Mutating an antibody against the RNA-binding protein KhpA

The target is KhpA, a bacterial RNA-binding protein. Its binding site combines a helical face, a loop and a strand rich in glutamate.

Target sequence: MKDTLLYILTHIVDHPEAIEIVEQTDNERIIYLLTVAQEDMGKVIGKQGRIIRALRDLVKLMAAKEHTYVDIVLKEDEPIAQPTS

Starting antibody Fv: VH: QVQLVQSGAEVKKPGASVKVSCKAFGYTFTDSLMHWVRQAPGQGLEWVGWISLIIGGTRYAQKFQGRVTMTRDTSISTAYMELSRLRSDDTAVYYCARRPSYSTGPLSIYWGQGTMVTVSS VL: DIQMTQSPSSVSASVGDRVTIACQASQSISSFLNWYQQRPGKAPQLLIYKASNLGSGVPSRFSGSGSGTDFTLTINSLQPEDFATYYCQQYYSGDITFGGGTKLEIK

This is the structural model for those sequences.
């Protein structure tokens, strides 16, 4: 699952050096916390969320073969970077 | 445990080329980038570029564009950096560094031991 | 390219001191900043990634803070093994760039 996600991301982003996938496991659930460069956020999300949904669907299908639950959470920039003043 | 072992020191004349190797041991397949970073004697760190170890895509720092070529041979877990048209200010220790893109805990970055390249007339 | 400016270029301190090292980016880099430690004759080692996260095996006396353009590495209760050169590094945009380094010396 993680190798497939990383392979696809490496092909679609301009800044593979900023890709970070942190796996968390909770009660037999797998959560992939995904970080990409700010410039690549639109590519990973896609129009109307089409790309991120396709990634989720693919990874969930792979997880179903092994009777596991998985999700992808796309992390935004650090919250303290948002306020101006 | 990941370990990166680089090729030995090189002495070159201006105008020559050098090819440095970086062999990975204990490498788990995590489609990471291999970075190359150099350090001139008594100076700071300078990024040369990276290569994707799976797909072979590269990015070179603008300063080295046209003079550097990065390759890899996945069958022997080895990355290469070749720098051509050497000049005296290319004298430096050259490091490979592997940054994993996947983790279940705190990040580790693995560095080679460095390769001294001396360019002298 | 994004220029990274470190200050001070060197600092003398005693074991047990608190030391703060600054790094400033020429434009916002969000939190895409790492800190490295380099002991004489050794390869660099990761200390802090993504501005504030401790690298694997890094003692808790190290901490990082900041976002945008201004970043800080703090060493609480300085130990003898901490005398080294420290580099910040951005990976937000363009060529990856390092700060000029801060040499931490024993007083």
């Amino acid at each position: 699952m993680k190798d497939t996600l990383l392979y696809i991301l490496t092909h679609i982003v301009d800044h593979p050096e900023a890709i970070e996938i942190v796996e968390q496991t909770d009660n037999e659930r797998i959560i992939y916390l995904l970080t990409v460069a700010q410039e690549d956020m639109g590519k990973v999300i896609g129009k109307q969320g089409r790309i991120i949904r396709a990634l989720r669907d693919l990874v969930k299908l792979m997880a179903a073969k092994e009777h596991t639950y998985v999700d992808i959470v796309l992390k935004e920039d650090e919250p303290i970077a948002q306020p101006t003043s | 445990q990941v370990q990166l072992v680089q090729s030995g020191a090189e002495v070159k004349k201006p105008g020559a080329s050098v090819k440095v190797s970086c062999k990975a041991f204990g490498y788990t397949f995590t489609d990471s980038l291999m970075h190359w970073v150099r350090q001139a004697p008594g100076q700071g760190l300078e990024w040369v570029g990276w290569i994707s170890l799976i797909i072979g895509g590269t990015r070179y720092a603008q300063k080295f564009q046209g003079r550097v070529t990065m390759t890899r041979d996945t069958s022997i877990s080895t990355a290469y950096m070749e720098l051509s048209r050497l000049r005296s200010d290319d004298t430096a220790v050259y490091y490979c560094a592997r940054r994993p893109s996947y983790s279940t805990g705190p990040l580790s970055i693995y560095w080679g031991q460095g390769t001294m390249v001396t360019v002298s007339s | 390219d994004i220029q990274m400016t470190q200050s001070p270029s060197s600092v003398s301190a005693s074991v047990g001191d608190r030391v703060t090292i600054a790094c400033q980016a020429s434009q916002s880099i969000s939190s895409f900043l790492n800190w490295y430690q380099q002991r004489p004759g050794k390869a660099p080692q990761l200390l802090i990634y993504k501005a504030s996260n401790l690298g694997s095996g890094v003692p808790s006396r190290f901490s990082g803070s900041g976002s945008g353009t201004d970043f800080t590495l703090t060493i609480n209760s300085l130990q003898p093994e901490d005398f080294a050169t420290y580099y910040c590094q951005q990976y937000y945009s363009g060529d990856i760039t390092f700060g000029g380094g801060t040499k931490l010396e024993i007083k």

All structures and outcomes here are computed predictions, untested by experiment. Binder residues are labelled heavy or light, and numbering runs sequentially along each chain.

At the start, heavy I54 and I55 in CDR-H2 cover the target helix around Y7, T10 and H11. Heavy S101 and S103 in CDR-H3 pair their backbones with the target strand at I21 and E23. Heavy L33, W50, R59 and R99 join light Y91 and I96 around target P16, E17 and A18. Each variant is compared with the working design, the best one so far.

The predicted binding verdict for heavy I54M/R99M with light Y91R is much worse. Originally, heavy I54 rests on target Y7, heavy R99 hydrogen-bonds to the backbone of target E17, and light Y91 meets target A18. Methionine cannot replace arginine's hydrogen bond, but the variant has no reliable placement, and no single mutation can be blamed.

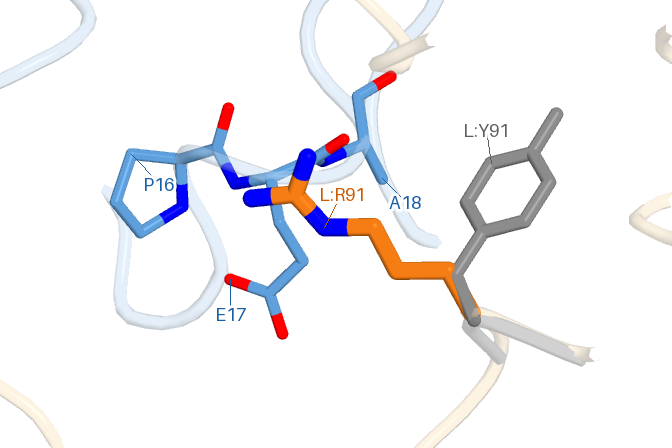
Light Y91R is overlaid on the earlier pose near target P16, E17 and A18, with the old side chain gray, the new one orange and the target blue. Each close-up shows one of several predicted models, with close polar atoms joined by dashes; the text goes by what most predictions agree on, which may be fewer bonds.

If the binder carries heavy F29Y/D31Q/S103L, it is expected to bind far less strongly. Beforehand, heavy F29 has no lasting target contact, heavy D31 grazes target L6, and heavy S103 pairs with the target strand. Leucine could in principle keep that backbone pairing, and without a dependable pose the loss stays unexplained.

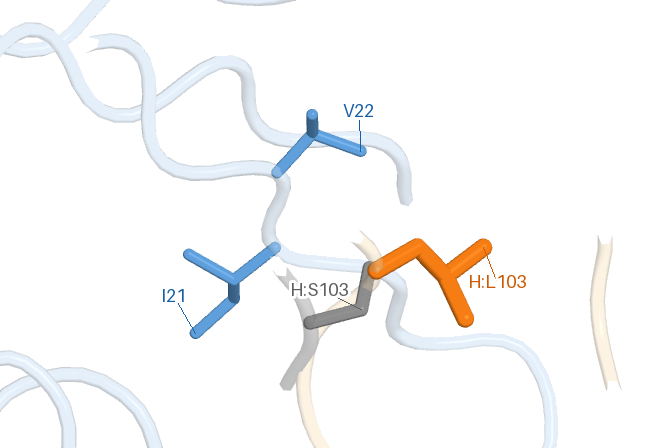
Heavy S103L is shown with target I21 and V22.

Variant light F32Y gives a large loss of predicted affinity. The CDR-L1 phenylalanine lies against target A37, and tyrosine adds only a hydroxyl. The complex becomes uncertain, and the contacts do not reveal why so small a change costs so much.

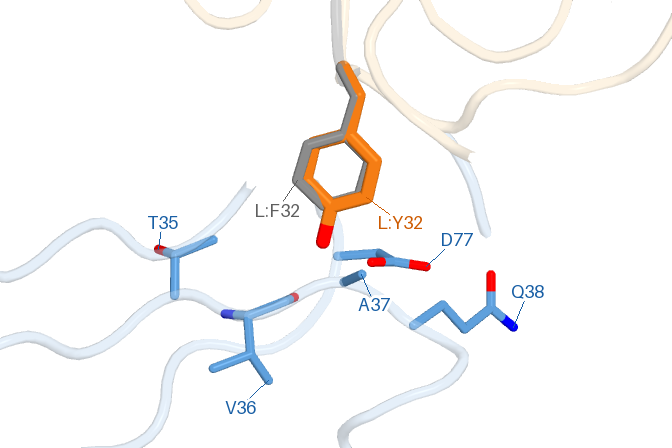
Light F32Y is overlaid on the earlier pose near target T35, A37, Q38 and D77.

For heavy F29K/I55V/S103G, the verdict on modelled binding is much worse. Valine shortens heavy I55, which spans target Y7, T10 and H11, while glycine may loosen the strand-pairing backbone at heavy 103. Heavy F29 has no steady contact to lose. These remain possible explanations only, since no convincing pose emerges.

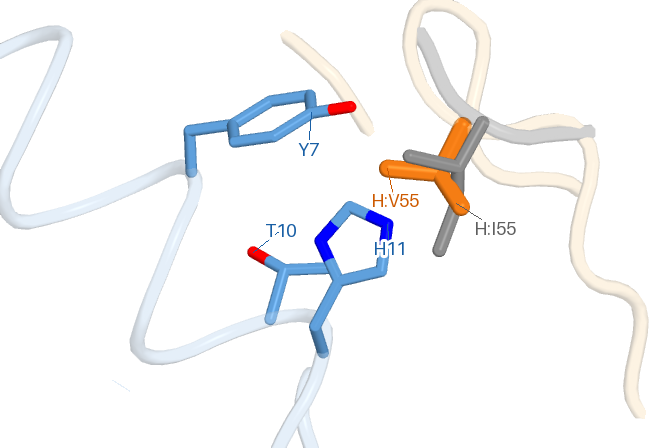
Heavy I55V is overlaid on the earlier pose near target Y7, T10 and H11.

With light I96H, the binder is predicted to bind less strongly. The CDR-L3 isoleucine sits against target E17. A flat, polar ring may fill that space less well, although the histidine cannot be placed with confidence. The start remains the working design.

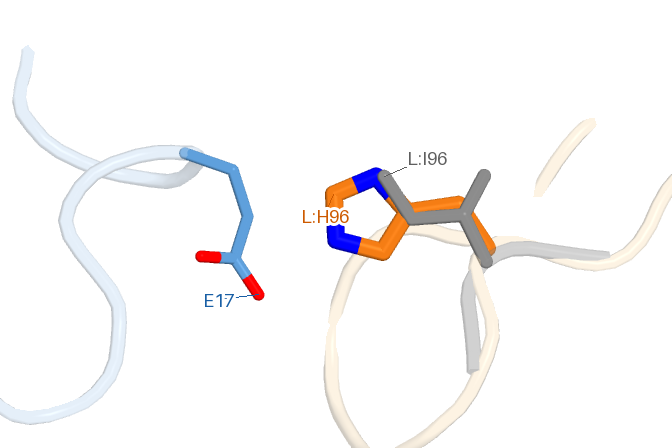
Light I96H is overlaid on the earlier pose near target E17.

Variant heavy S103Y brings a gain in predicted affinity. Serine contributes backbone hydrogen bonds to target I21 and E23. Tyrosine keeps them, lays its ring over target E20 and V22, and hydrogen-bonds to E20. Adding side-chain contact to the existing pairing probably explains the gain, and the mutation is carried forward.

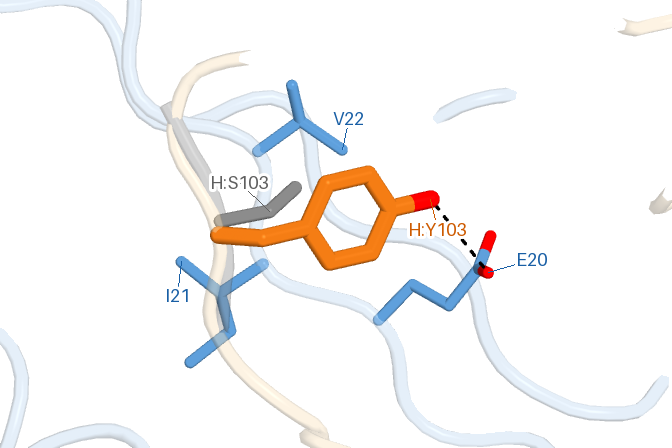
Heavy S103Y is shown with target E20, I21 and V22.

The computed verdict on heavy S101H/Y103R with light F32Y is improved binding. Heavy H101 keeps serine's contacts and adds a hydrogen bond to the backbone of target I19. Heavy R103 retains the strand pairing and target V22 but gives up E20. Light Y32 leaves target A18 and A37 to skim D77, and light K50 is no longer near the like charge of target K75. All three mutations enter the working design, with none isolated as the cause, even though light F32Y fares badly alone in the starting design.

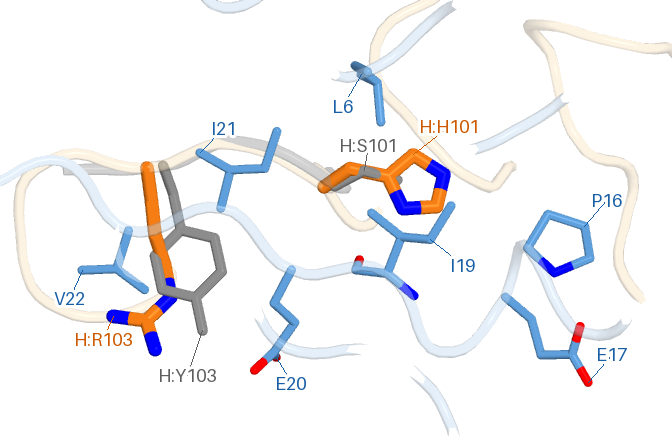
Heavy S101H/Y103R is shown with target L6, I19, E20, I21 and V22.

If heavy I55Y is introduced, the binder is expected to hold the target far less strongly. Both side chains contact target T10 and H11, and light K50 even gains a salt bridge to target D77. The ring may be too bulky beside the helix, but the contacts themselves do not explain the loss.

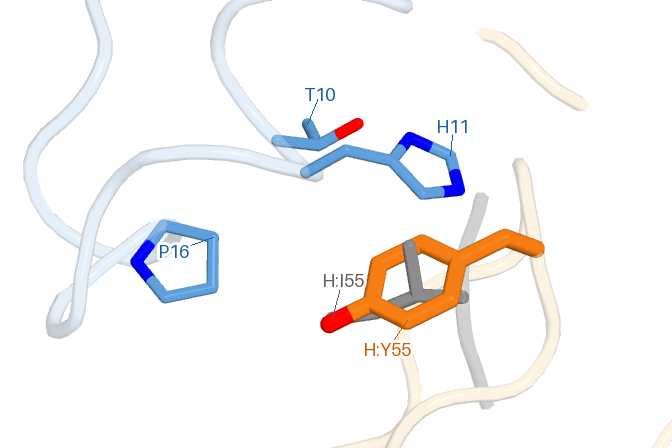
Heavy I55Y is shown with target T10, H11 and P16.

Variant heavy L33K shows a steep fall in predicted affinity. This CDR-H1 leucine presses against target E17, so lysine might seem a natural charge partner, yet no trustworthy pose results. The position may need nonpolar packing, especially with heavy R59 and R99 supplying positive charge in the same region.

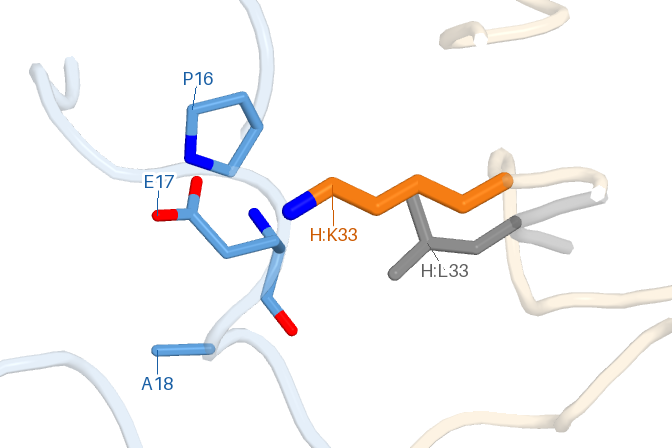
Heavy L33K is overlaid on the earlier pose near target P16, E17 and A18.

The predicted verdict for heavy Y102L is worsened binding. This CDR-H3 tyrosine contacts target K2, I21 and E23 and hydrogen-bonds to E23. Leucine keeps target K2 and I21 and picks up L6, but loses E23. The ring's reach and polar tip seem to be worth more than that new hydrophobic contact.

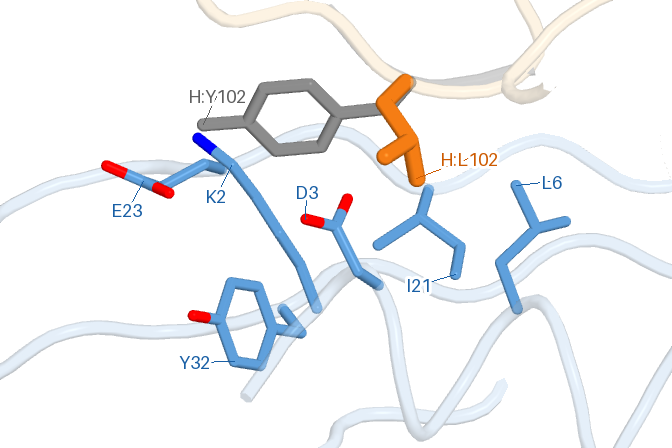
Heavy Y102L is shown with target K2, L6, I21 and E23.

Edited by heavy H101F/Y102I/R103Y, the binder is predicted to bind less strongly. Heavy F101 trades its side-chain hydrogen bond for packing against target P16 and I19, and heavy Y103 regains target E20. Heavy W50 and R99 add hydrogen bonds, though R99 loses a salt bridge to target E20. Heavy I102, like leucine before it, lets go of target E23, making it a plausible but unproven source of the loss.

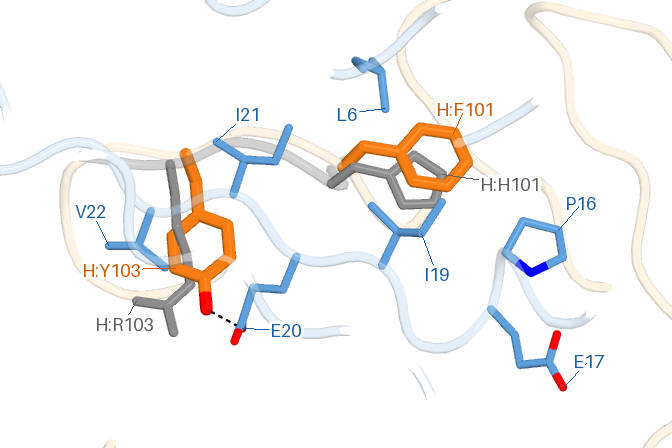
Heavy H101F/R103Y is shown with target L6, P16, I19, E20 and V22.

Variant heavy G57R yields a predicted affinity gain. Glycine at this CDR-H2 position has no stable contact, whereas arginine reaches the backbone of target D14 with a hydrogen bond and lies against target P16. The pose also shifts, so the benefit may extend beyond those contacts. Heavy R57 joins the working design.

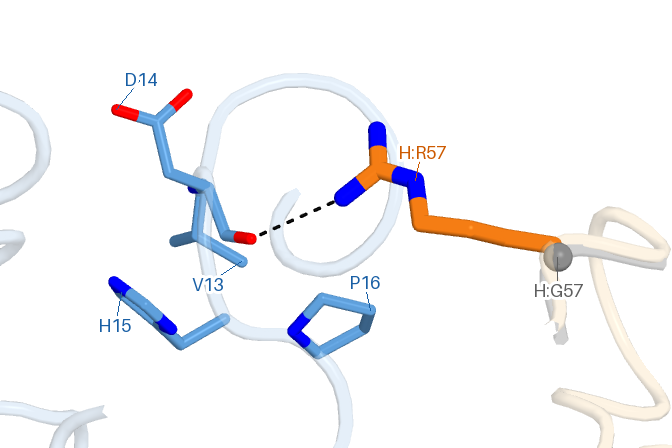
Heavy G57R is shown with target V13, D14, H15 and P16.

For heavy S52V/H101F/R103Y, the modelled verdict is improved binding. Where serine only brushes target T10, heavy V52 packs against T10 and P16. Heavy F101 covers target L6 and I19, giving up histidine's hydrogen bond to I19 and contact with E17, and heavy Y103 again bonds to target E20. The pose shifts, bringing heavy I54 from target T10 to D3 and heavy I55 onto target Y7, while heavy Y102 loses its hydrogen bond to target E23.

All three mutations are kept. The same heavy F101 and Y103 appear in an unfavorable variant alongside heavy I102, which suggests that retaining heavy Y102 matters, although heavy V52 and R57 also distinguish the two designs.

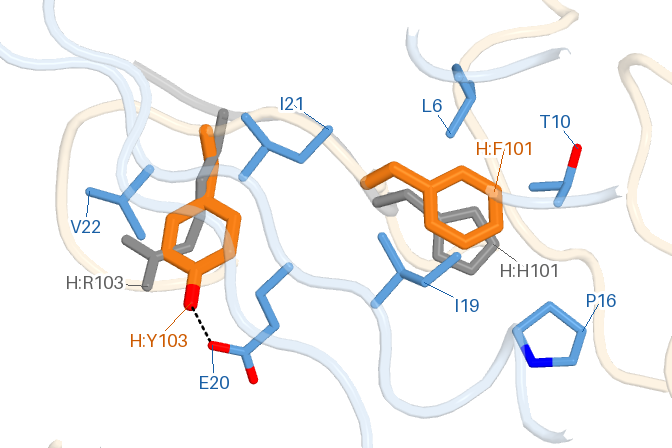
Heavy H101F/R103Y is shown with target L6, T10, I19, E20 and V22.

If the binder takes heavy I54F/I55S/T104K, it is expected to bind less strongly. Heavy F54 abandons target D3 and L6 and occupies the Y7, T10 and H11 patch formerly covered by heavy I55, while heavy S55 hardly reaches target H11. Heavy K104 adds a salt bridge to its packing with target E23. Heavy Y102 regains its bond to target E23 but loses target L6, Y32 and its bond to the K2 backbone. Reduced helix coverage may outweigh the polar gains.

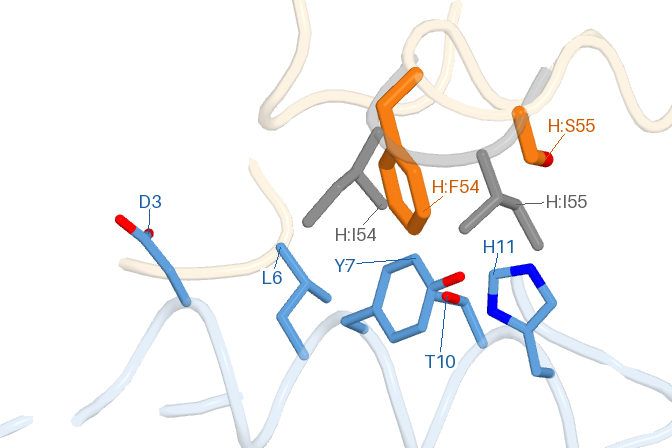
Heavy I54F/I55S is shown with target D3, L6, Y7, T10 and H11.

Variant heavy F101S/Y102Q/Y103L suffers a large loss of predicted affinity. Heavy S101 no longer covers target I19. Heavy Q102 bonds to target D3 but loses target I21, E23 and Y32, and heavy L103 lacks the hydrogen bonds to target E20 and the E23 backbone. Removing the rings together appears to weaken both packing and strand pairing, despite a new salt bridge from heavy R99 to target E20.

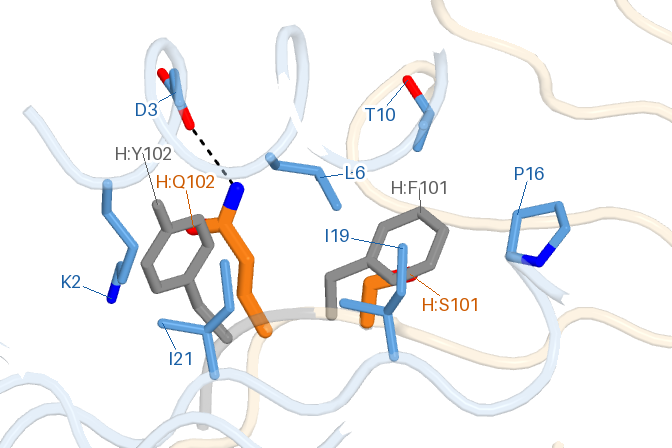
Heavy F101S/Y102Q is shown with target K2, D3, L6, I19 and I21.

The predicted binding verdict for light S31K is roughly steady. Serine and lysine alike make only glancing contact with target E78, so the added charge seems to find no firm partner at this edge of the site. The mutation is not kept.

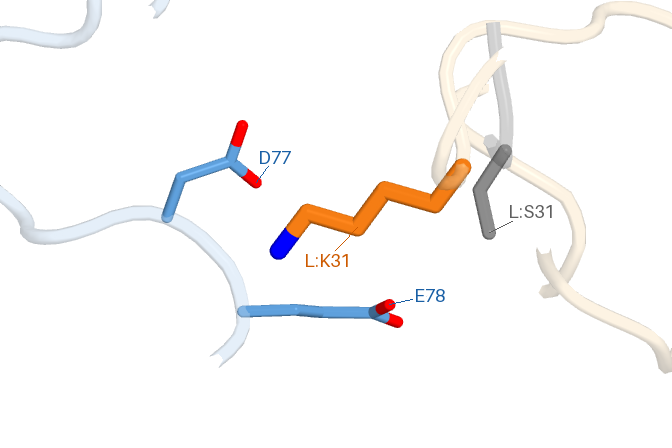
Light S31K is shown with target D77 and E78.

With heavy R57Q, the binder is expected to bind about as strongly. Glutamine still rests on target P16, but the hydrogen bonds to the backbones of target T10, V13 and D14 disappear, as does the salt bridge from heavy R59 to target E17. Covering the proline, which glycine fails to do, may therefore matter more than those bonds. The working design keeps arginine.

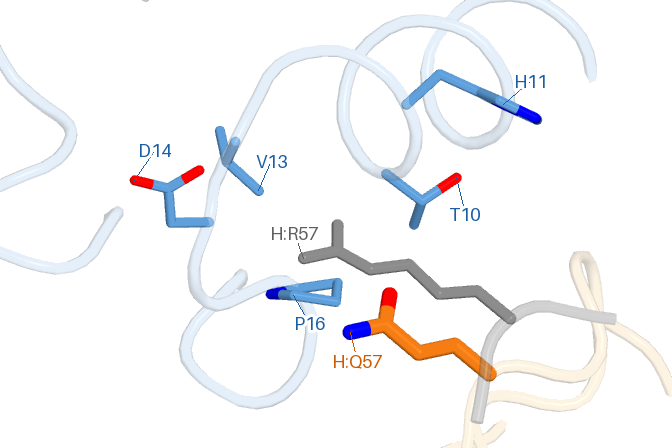
Heavy R57Q is shown with target T10, V13, D14 and P16.

Variant heavy L33Y/W50K/Y102W produces a large drop in predicted affinity. In the working design, heavy L33 and W50 flank target E17, W50 also covers target P16, and heavy Y102 fits among target K2, L6, I21, E23 and Y32. Larger rings could crowd these spaces, and lysine removes a broad aromatic surface, but the pose is too uncertain to tell.

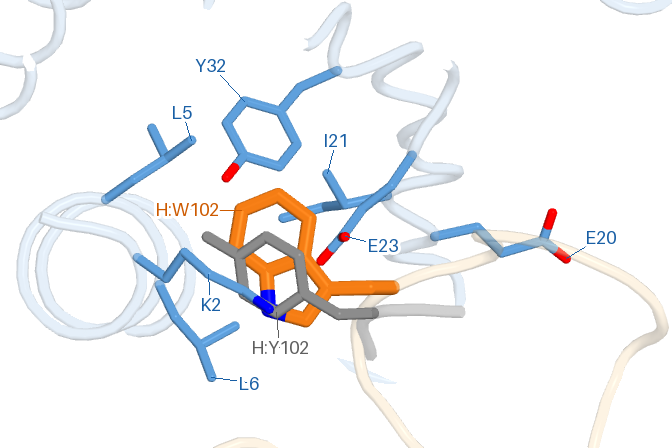
Heavy Y102W is overlaid on the earlier pose near target K2, L6, I21, E23 and Y32.

The best design overall carries heavy S52V/G57R/S101F/S103Y and light F32Y. It has a confidently modelled interface and is predicted to bind far better than the start.

Final sequence: VH: QVQLVQSGAEVKKPGASVKVSCKAFGYTFTDSLMHWVRQAPGQGLEWVGWIVLIIGRTRYAQKFQGRVTMTRDTSISTAYMELSRLRSDDTAVYYCARRPFYYTGPLSIYWGQGTMVTVSS VL: DIQMTQSPSSVSASVGDRVTIACQASQSISSYLNWYQQRPGKAPQLLIYKASNLGSGVPSRFSGSGSGTDFTLTINSLQPEDFATYYCQQYYSGDITFGGGTKLEIK

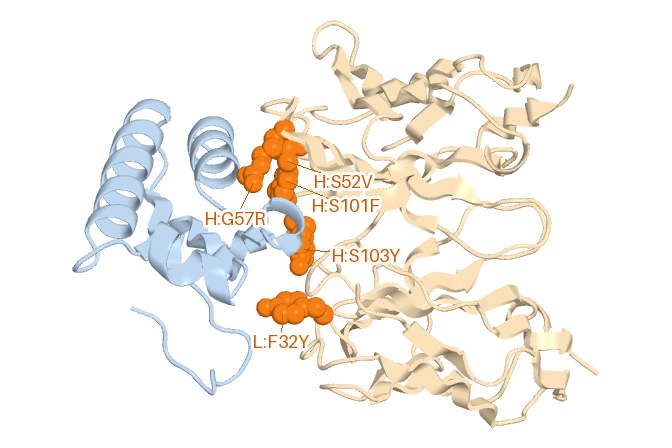
The whole final complex is shown with the target pale blue, the binder pale orange and the side chains that differ from the start as orange spheres.

The predictions favor a binder whose CDR-H3 pairs with the target backbone at I21 and E23 and covers the surroundings with aromatic rings. That means heavy F101 over target L6 and I19, heavy Y102 between helix and strand, and heavy Y103 over target E20 and V22. Histidine at heavy 101 and arginine at heavy 103 also work in combination. Along the target helix, the favored residues are branched and hydrophobic at heavy 52, 54 and 55. Around target P16 and E17, the best design retains heavy L33, W50 and R99 and has a long side chain at heavy 57, where arginine and glutamine serve about equally.

The predictions argue against an aliphatic replacement for heavy Y102, tyrosine at heavy 55, lysine at heavy 33 and histidine at light 96. Although the site is acidic, they give little support to adding positive charge for its own sake, and favor close packing around an intact backbone pairing.